# Varying a minibinder against a Nudix hydrolase domain protein

A loop tyrosine flanked by two prolines marked the binding site on the target, a Nudix hydrolase domain-containing protein from the Terrabacteria group. Facing it was a helical minibinder of 89 residues. All structures and outcomes here were computed, and none was confirmed by experiment.

Target sequence: MERVDVAYALLFDERENKVLMVLNKNERWSLPGGGVEKGETLREAAVREAKEETGYDITVGHIAMLNEAFMNNRHIHFITFYAEVVKQPKTIPQEENIVKVEWKNLSEADRLMPYYPKGISALVSQEGAPYTLQD

Starting binder: MTAEEFLEKYKDKPSMAIHVLREFYEVPPDATREGLENFFFSVYWTMLQDDNLTPEQKEELKQAAVELAEKHLGKEATEDVIKAAEKNN

A model of the two together, with the target as the first chain:
């Protein structure tokens, strides 16, 4: 069974009470993110995917949640980072696999990506755990 | 079998698809039609991929999810969402 790591960025706008989400061409909504590539750290994957999918330059902090699932004969780890915007794009990039980039309120986010045990909305009120790249 | 009966029968079984079905069953009454369609899509899509369910359990989940979806969306929209989820799997 192949193991797959996926890194997501949770970009929460506290003033508007919204999170940044993307609509994939397969009609599935998610946080910005994707598969970790060979030779890439989890942090690098989250930052790269956010840039590719949304055009946002971000930094990531603590791990909000790690989820484990067995789907399509794969052993999947989903790592969700708390993230902060460094620079917003002037225009949303034309990414082949991304149809839309939108800020969603928390209740919408919970319905669009219902895979977290207590929803995305629960994540924004937690502190998470430290992420460290060991020397 | 109904969504309620299914969720009670499998209340202790770990499954992403069961989790998402439970969220759909508990959806607030003010959900938009588009939100309901996206929610059912997520149920069906996770069911197709869930390795923790037997083929028989997937059929039971499908019946429960479709019964719930038809109440919210009607038969035609429910069928359209199924086709979309199967095409993208």
């Amino acid at each position: 069974m192949e193991r797959v790591d996926v890194a997501y960025a949770l970009l929460f706008d506290e003033r508007e009470n919204k999170v940044l989400m993307v609509l994939n061409k397969n009609e599935r909504w998610s946080l910005p993110g994707g598969g970790v590539e060979k030779g890439e750290t989890l942090r690098e994957a989250a930052v790269r995917e956010a840039k590719e999918e949304t055009g946002y330059d971000i930094t990531v902090g603590h791990i909000a949640m790690l989820n484990e699932a067995f789907m399509n004969n794969r052993h999947i780890h989903f790592i969700t980072f708390y993230a902060e915007v460094v620079k917003q794009p002037k225009t949303i990039p034309q990414e082949e696999n991304i149809v839309k980039v939108e800020w969603k309120n928390l209740s919408e986010a919970d319905r669009l990506m219902p895979y977290y045990p207590k929803g995305i909305s629960a994540l924004v009120s937690q502190e998470g755990a430290p992420y460290t790249l060991q020397d | 079998m109904t969504a309620e009966e299914f969720l009670e029968k499998y209340k202790d079984k770990p499954s992403m698809a069961i989790h998402v079905l439970r969220e759909f069953y508990e959806v607030p009454p003010d959900a938009t039609r588009e939100g309901l369609e996206n929610f059912f899509f997520s149920v069906y899509w996770t069911m197709l991929q869930d390795d923790n369910l037997t083929p028989e359990q997937k059929e039971e989940l499908k019946q429960a999810a479709v019964e719930l979806a038809e109440k919210h969306l009607g038969k035609e929209a429910t069928e359209d969402v199924i086709k979309a989820a199967e095409k993208n799997n």

That tyrosine, target Y115, touched binder M16, H19 and V20 on helix 2 and T46 on helix 3. The binder also met the target at R111 and L112, along F70 to N73, and along N26 to R28. Each variant was made from, and compared with, the best design so far, called the baseline.

## 1. D51I/N52Y

The paired loop changes D51I/N52Y were predicted to be strongly deleterious. Binder D51 had hydrogen-bonded to the target backbone from F70 to N73, while N52 only grazed target F70. The variant could not be placed reliably on the target, and the effects of the two changes could not be separated.

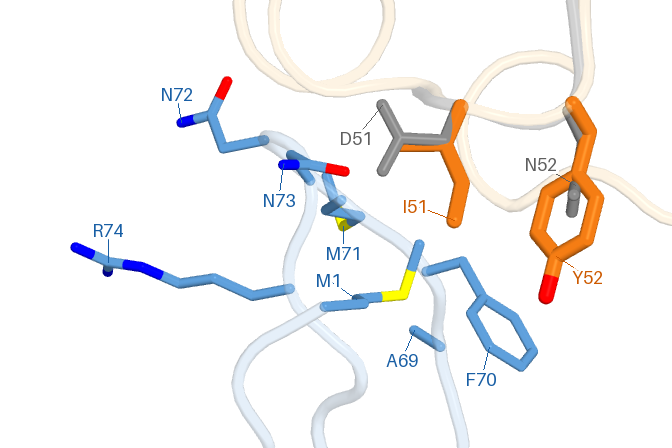
D51I/N52Y laid onto the baseline pose near target F70 to N73, with old side chains gray, new ones orange and target residues blue. In every panel, a dashed line is a polar contact in that particular model; the discussion ignores those that don't recur across predictions.

## 2. M16I

M16I, in helix 2, was predicted to be neutral and was not kept. Isoleucine preserved the contact with target Y115 and also reached M71, suggesting that either hydrophobic side chain could serve. Elsewhere, binder N38 gained a hydrogen bond to the backbone of target R111, and binder F41 lost contact with target E27.

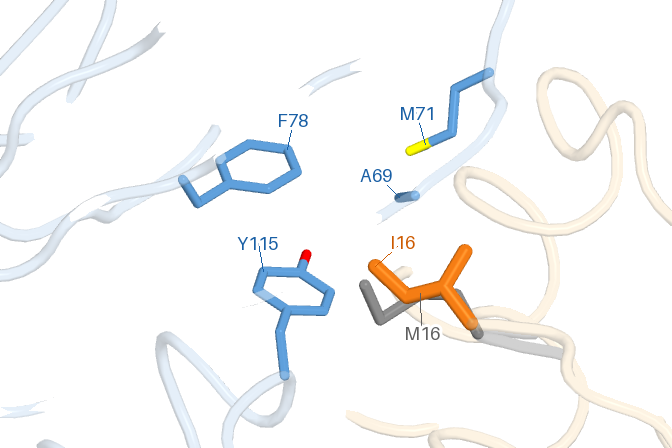
M16I beside target A69, M71, F78 and Y115.

## 3. D51L

D51L underperformed the baseline in silico by a wide margin, yielding no dependable binding geometry. Leucine resembles aspartate in size and branching, but its side chain cannot accept hydrogen bonds. Losing the polar bonds to the backbone of target M71, N72 and N73 was therefore the likely cause.

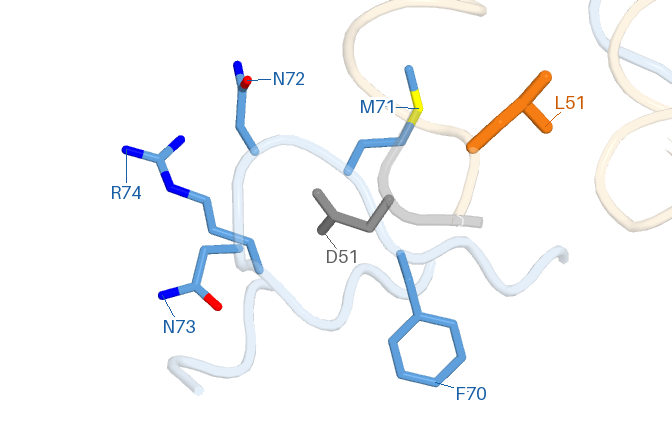
D51L superimposed on the baseline pose, with target F70 to R74.

## 4. A84R

A84R, in helix 5, was computed to be favorable and entered the baseline. Alanine had scarcely reached target E27, whereas arginine lay against it and formed a salt bridge. A long, positive side chain apparently made use of an acidic residue at the edge of the interface.

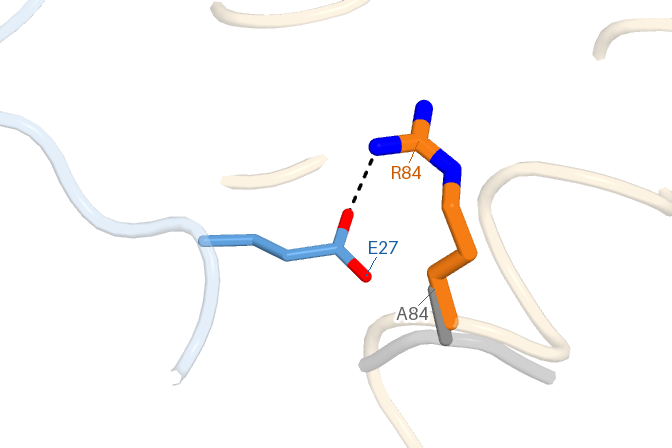
A84R and target E27.

## 5. N38F

The helix 3 change N38F was computed to be highly unfavorable. Asparagine had rested against target L112, and with phenylalanine the complex became uncertain. A neighboring leucine might seem to invite a hydrophobic partner, but the ring may have been too bulky for the space.

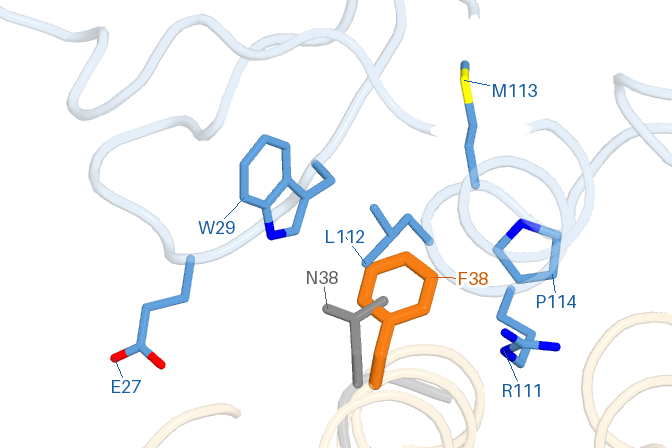
N38F laid onto the baseline pose, near target W29 and R111 to P114.

## 6. A77E

A77E, in helix 5, performed about like the baseline in silico and was not retained. Neither side chain made lasting contact with the target, which probably explained why the added charge mattered so little.

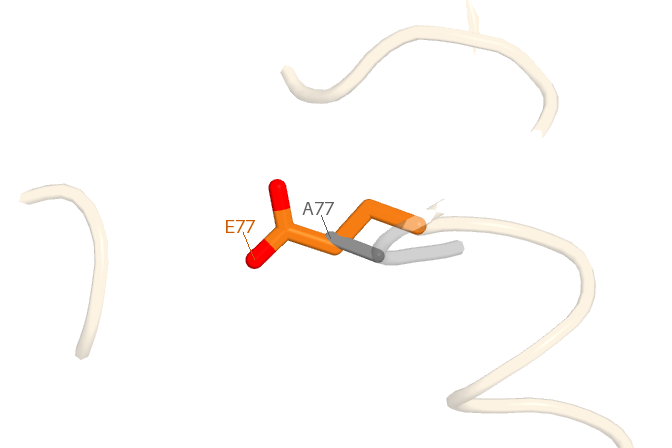
A77E, with no target residue near enough to be drawn.

## 7. A31Q/D51M

Together, the loop changes A31Q/D51M were predicted to be severely deleterious, and no reliable complex emerged. Binder A31 had only brushed target R111, whereas D51 had bonded to the backbone of target N72 and N73. Given the D51L result, losing aspartate was a plausible cause, although A31Q was not tested alone.

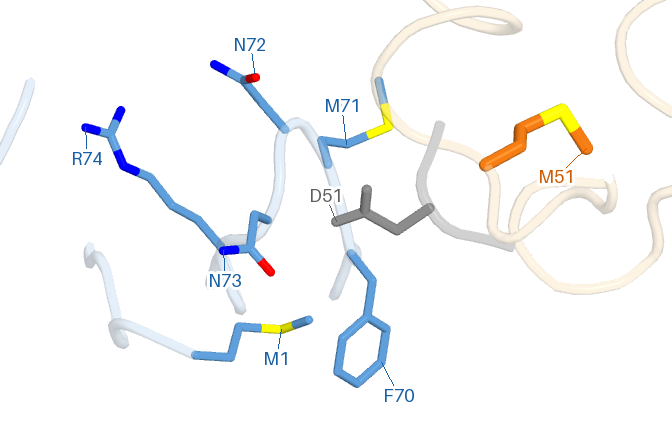
D51M overlaid on the baseline pose, beside target F70 to R74.

## 8. H19V/T46L

H19V/T46L, spanning helices 2 and 3, greatly underperformed in silico. Histidine had hydrogen-bonded to the backbone of target P114 and Y116 and leaned on Y115 and P117; valine kept only the P117 contact. Binder L46 touched target M71 and Y115 as threonine had, while binder F41 parted from target E27. The missing hydrogen bonds offered one explanation, but this pair alone could not apportion the loss.

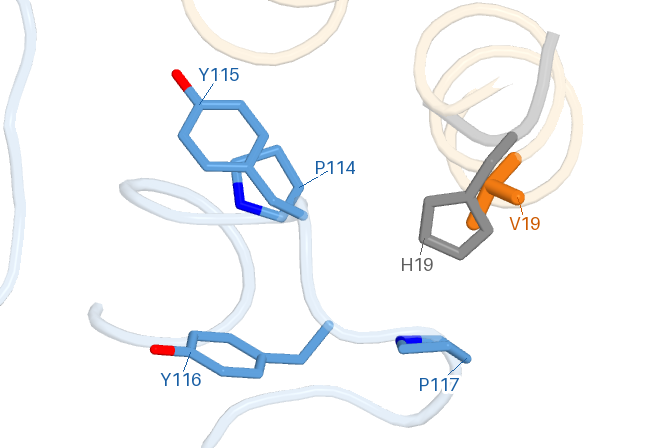
H19V against target P114, Y115, Y116 and P117.

## 9. D50M

The loop change D50M was computed to be very unfavorable. Aspartate had contacted target M71, and the variant had no trustworthy placement. That contact hardly explained so large an effect; perhaps aspartate helped shape the binder loop that presented D51.

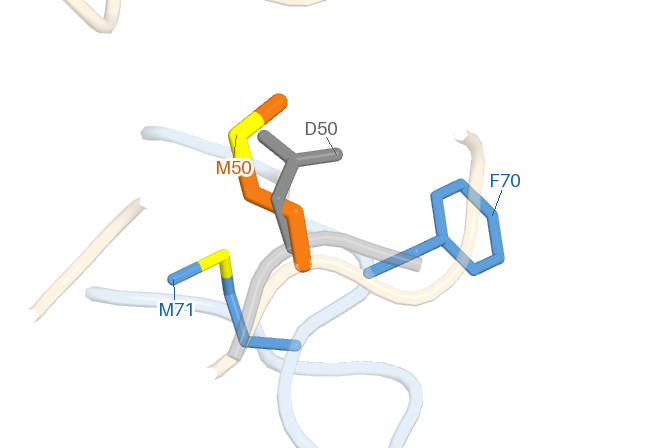
D50M laid onto the baseline pose, with target F70 and M71.

## 10. G35K

G35K, in helix 3, underperformed the baseline in silico. Glycine had made no consistent target contact, while lysine reached target R111 and brought a positive charge close to another. Repulsion probably outweighed the added packing.

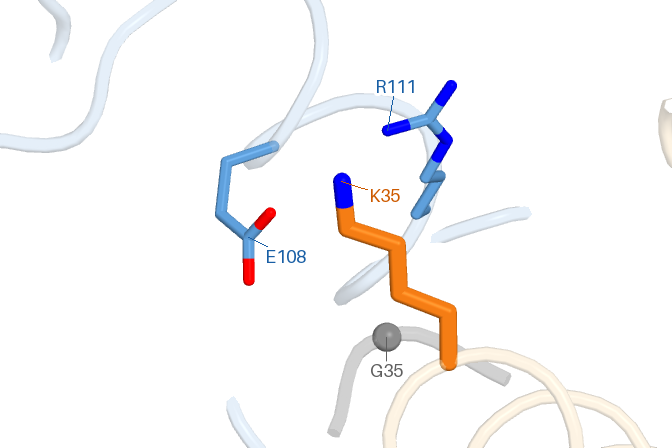
G35K near target E108 and R111.

## 11. H19V

On its own, H19V was predicted to be deleterious. Valine lost the hydrogen bonds to the target backbone at P114 and Y116 and only skimmed Y115. Binder M16 and N88 picked up contacts with target A69 and E27, respectively, and binder Q49 stopped packing against target N72. Histidine's polar ring thus seemed to suit this loop, and the steeper decline in variant 8 suggested that T46L had added a cost alongside valine.

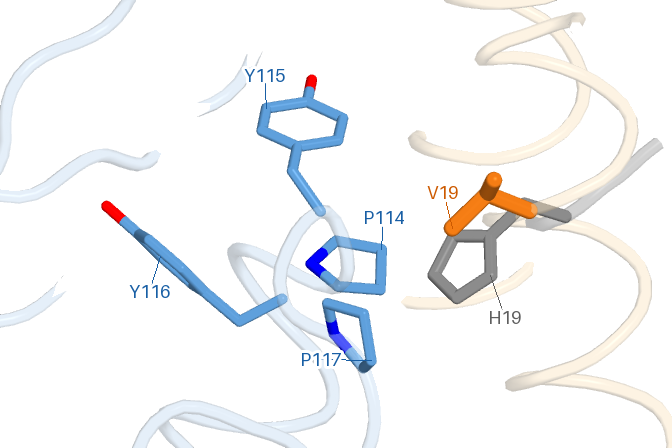
H19V beside the target loop from P114 to P117.

## 12. D51L

D51L, now on the baseline containing R84, was again computed to be strongly unfavorable. With the aspartate that had bonded to target N72 and N73 gone, the binder had no credible docked position. The salt bridge to target E27 evidently could not compensate.

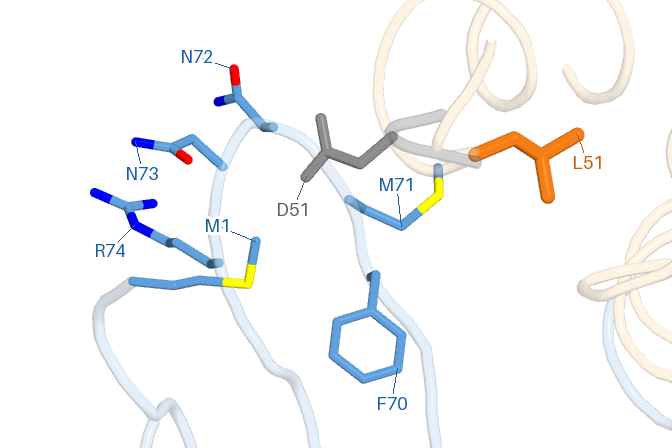
D51L superimposed on the baseline pose, near target M1 and F70 to R74.

## 13. F39K

F39K, in helix 3, was predicted to be highly deleterious, leaving the binding mode unresolved. Phenylalanine had lain against target R111 and P114. Lysine probably traded nonpolar packing for repulsion from R111, echoing G35K.

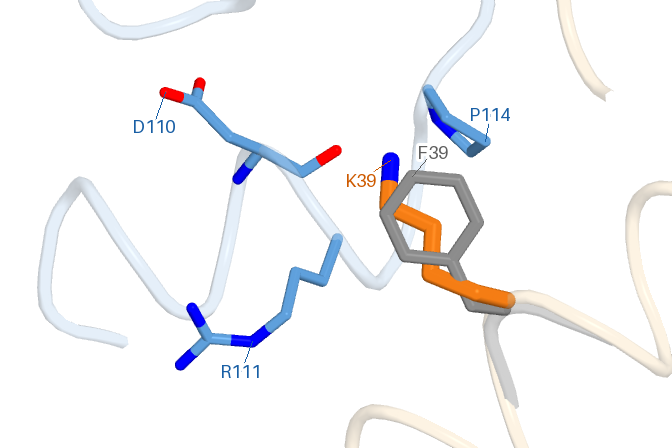
F39K laid onto the baseline pose, with target D110, R111 and P114.

## 14. E23R

The helix 2 charge reversal E23R outperformed the baseline in silico and was carried forward. Glutamate had made only glancing contact with target P114 and P117, whereas arginine hydrogen-bonded to the backbone of target Y116. Its greater reach and ability to donate hydrogen bonds may have accounted for the gain.

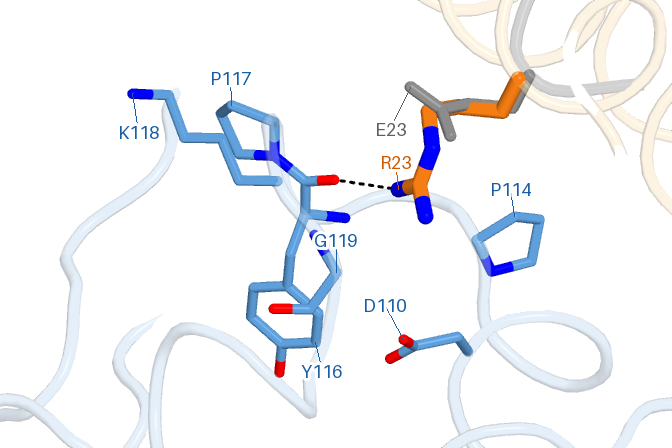
E23R beside target P114 and Y116 to G119.

## 15. F39M/F41Y

F39M/F41Y, both in helix 3, was predicted to be strongly beneficial and became the new baseline. Tyrosine kept phenylalanine's contact with target E27 and added a hydrogen bond to the backbone of target N26, presumably through its hydroxyl. Methionine stayed against target R111, without lysine's charge, but gave up P114. Binder R23 also lost its bond to target Y116. The new tyrosine bond was an appealing explanation, but neither change was isolated.

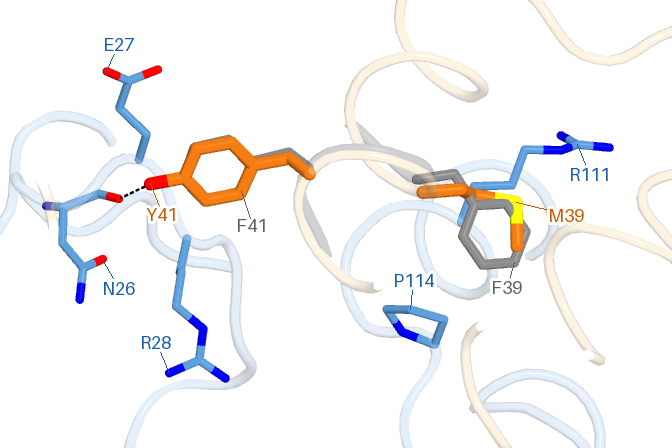
F39M/F41Y with target N26, E27, R28, R111 and P114.

## 16. P28S/R84H

P28S/R84H, in a loop and helix 5, was predicted to be neutral, so the baseline stood. Serine lost proline's faint contact with target R111. Histidine remained against target E27, replacing the salt bridge with a hydrogen bond. Meanwhile, binder Y41 reached target R28, and binder S42 hydrogen-bonded to target Y115. A polar partner for E27 may have sufficed, or these gains may have masked a loss.

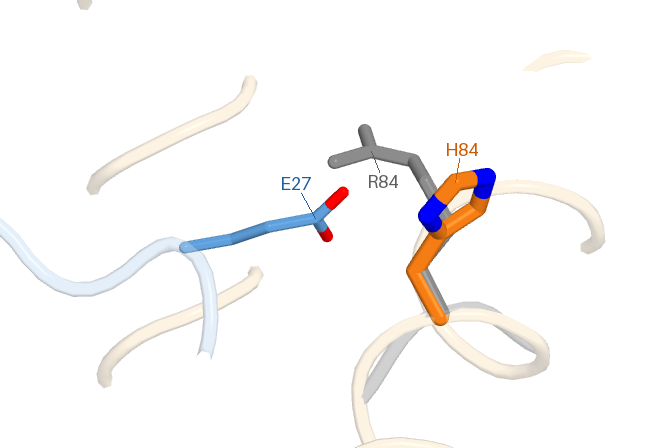
R84H and target E27.

## 17. N88Q

N88Q, in helix 5, was computed to be unfavorable. Asparagine had hydrogen-bonded to target E27 and the backbone of N26. Glutamine still touched N26 but made neither bond, and binder R84 lost its packing against target E27. The extra methylene probably carried the amide out of position.

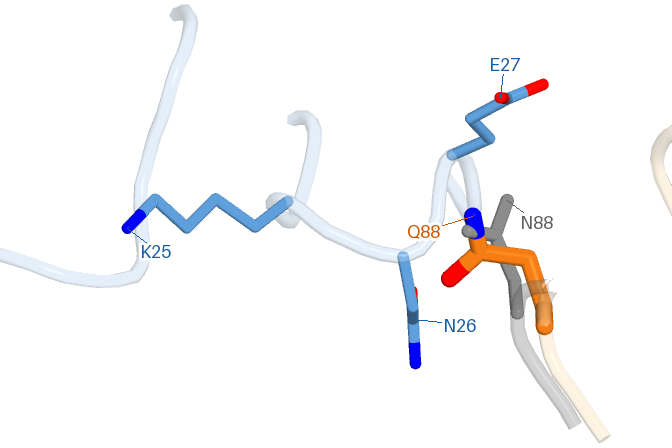
N88Q near target K25, N26 and E27.

## The final design

The best design was variant 15, carrying E23R/F39M/F41Y/A84R. It far outperformed the start in silico, and its interface was predicted with confidence.

Final binder: MTAEEFLEKYKDKPSMAIHVLRRFYEVPPDATREGLENMFYSVYWTMLQDDNLTPEQKEELKQAAVELAEKHLGKEATEDVIKRAEKNN

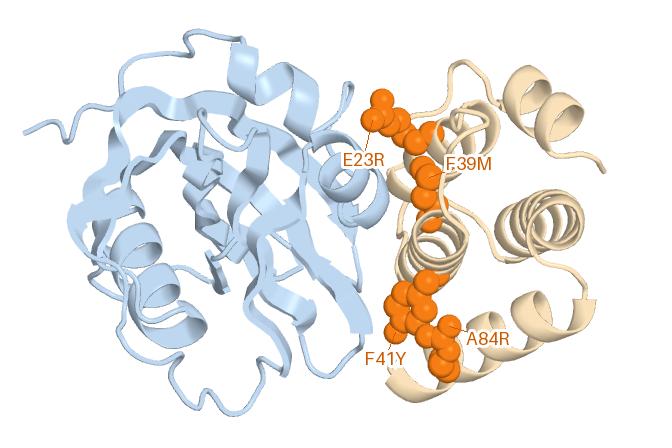
The final complex, with the target pale blue, the binder pale orange and side chains that differ from the start as orange spheres.

## What this target wanted from a binder

The predictions favored polar side chains matched to exposed target backbone: aspartate at binder position 51 for target M71 to N73, histidine at 19 for target P114 to Y116, and asparagine at 88 for target N26. Binder M16, V20, S42 and T46 surrounded target Y115, with isoleucine tolerated at 16, and binder W45 lay against target R28.

They also favored arginine at binder position 84 opposite target E27, though histidine performed similarly alongside P28S. Arginine was preferred to glutamate at binder position 23, although its hydrogen bond did not persist. Binder M39 and Y41 were favored as a pair.

The predictions argued against hydrophobic replacements for binder D50, D51 or H19, a bulky ring at 38, a longer amide at 88, and lysine at 35 or 39, where the binder faced target R111.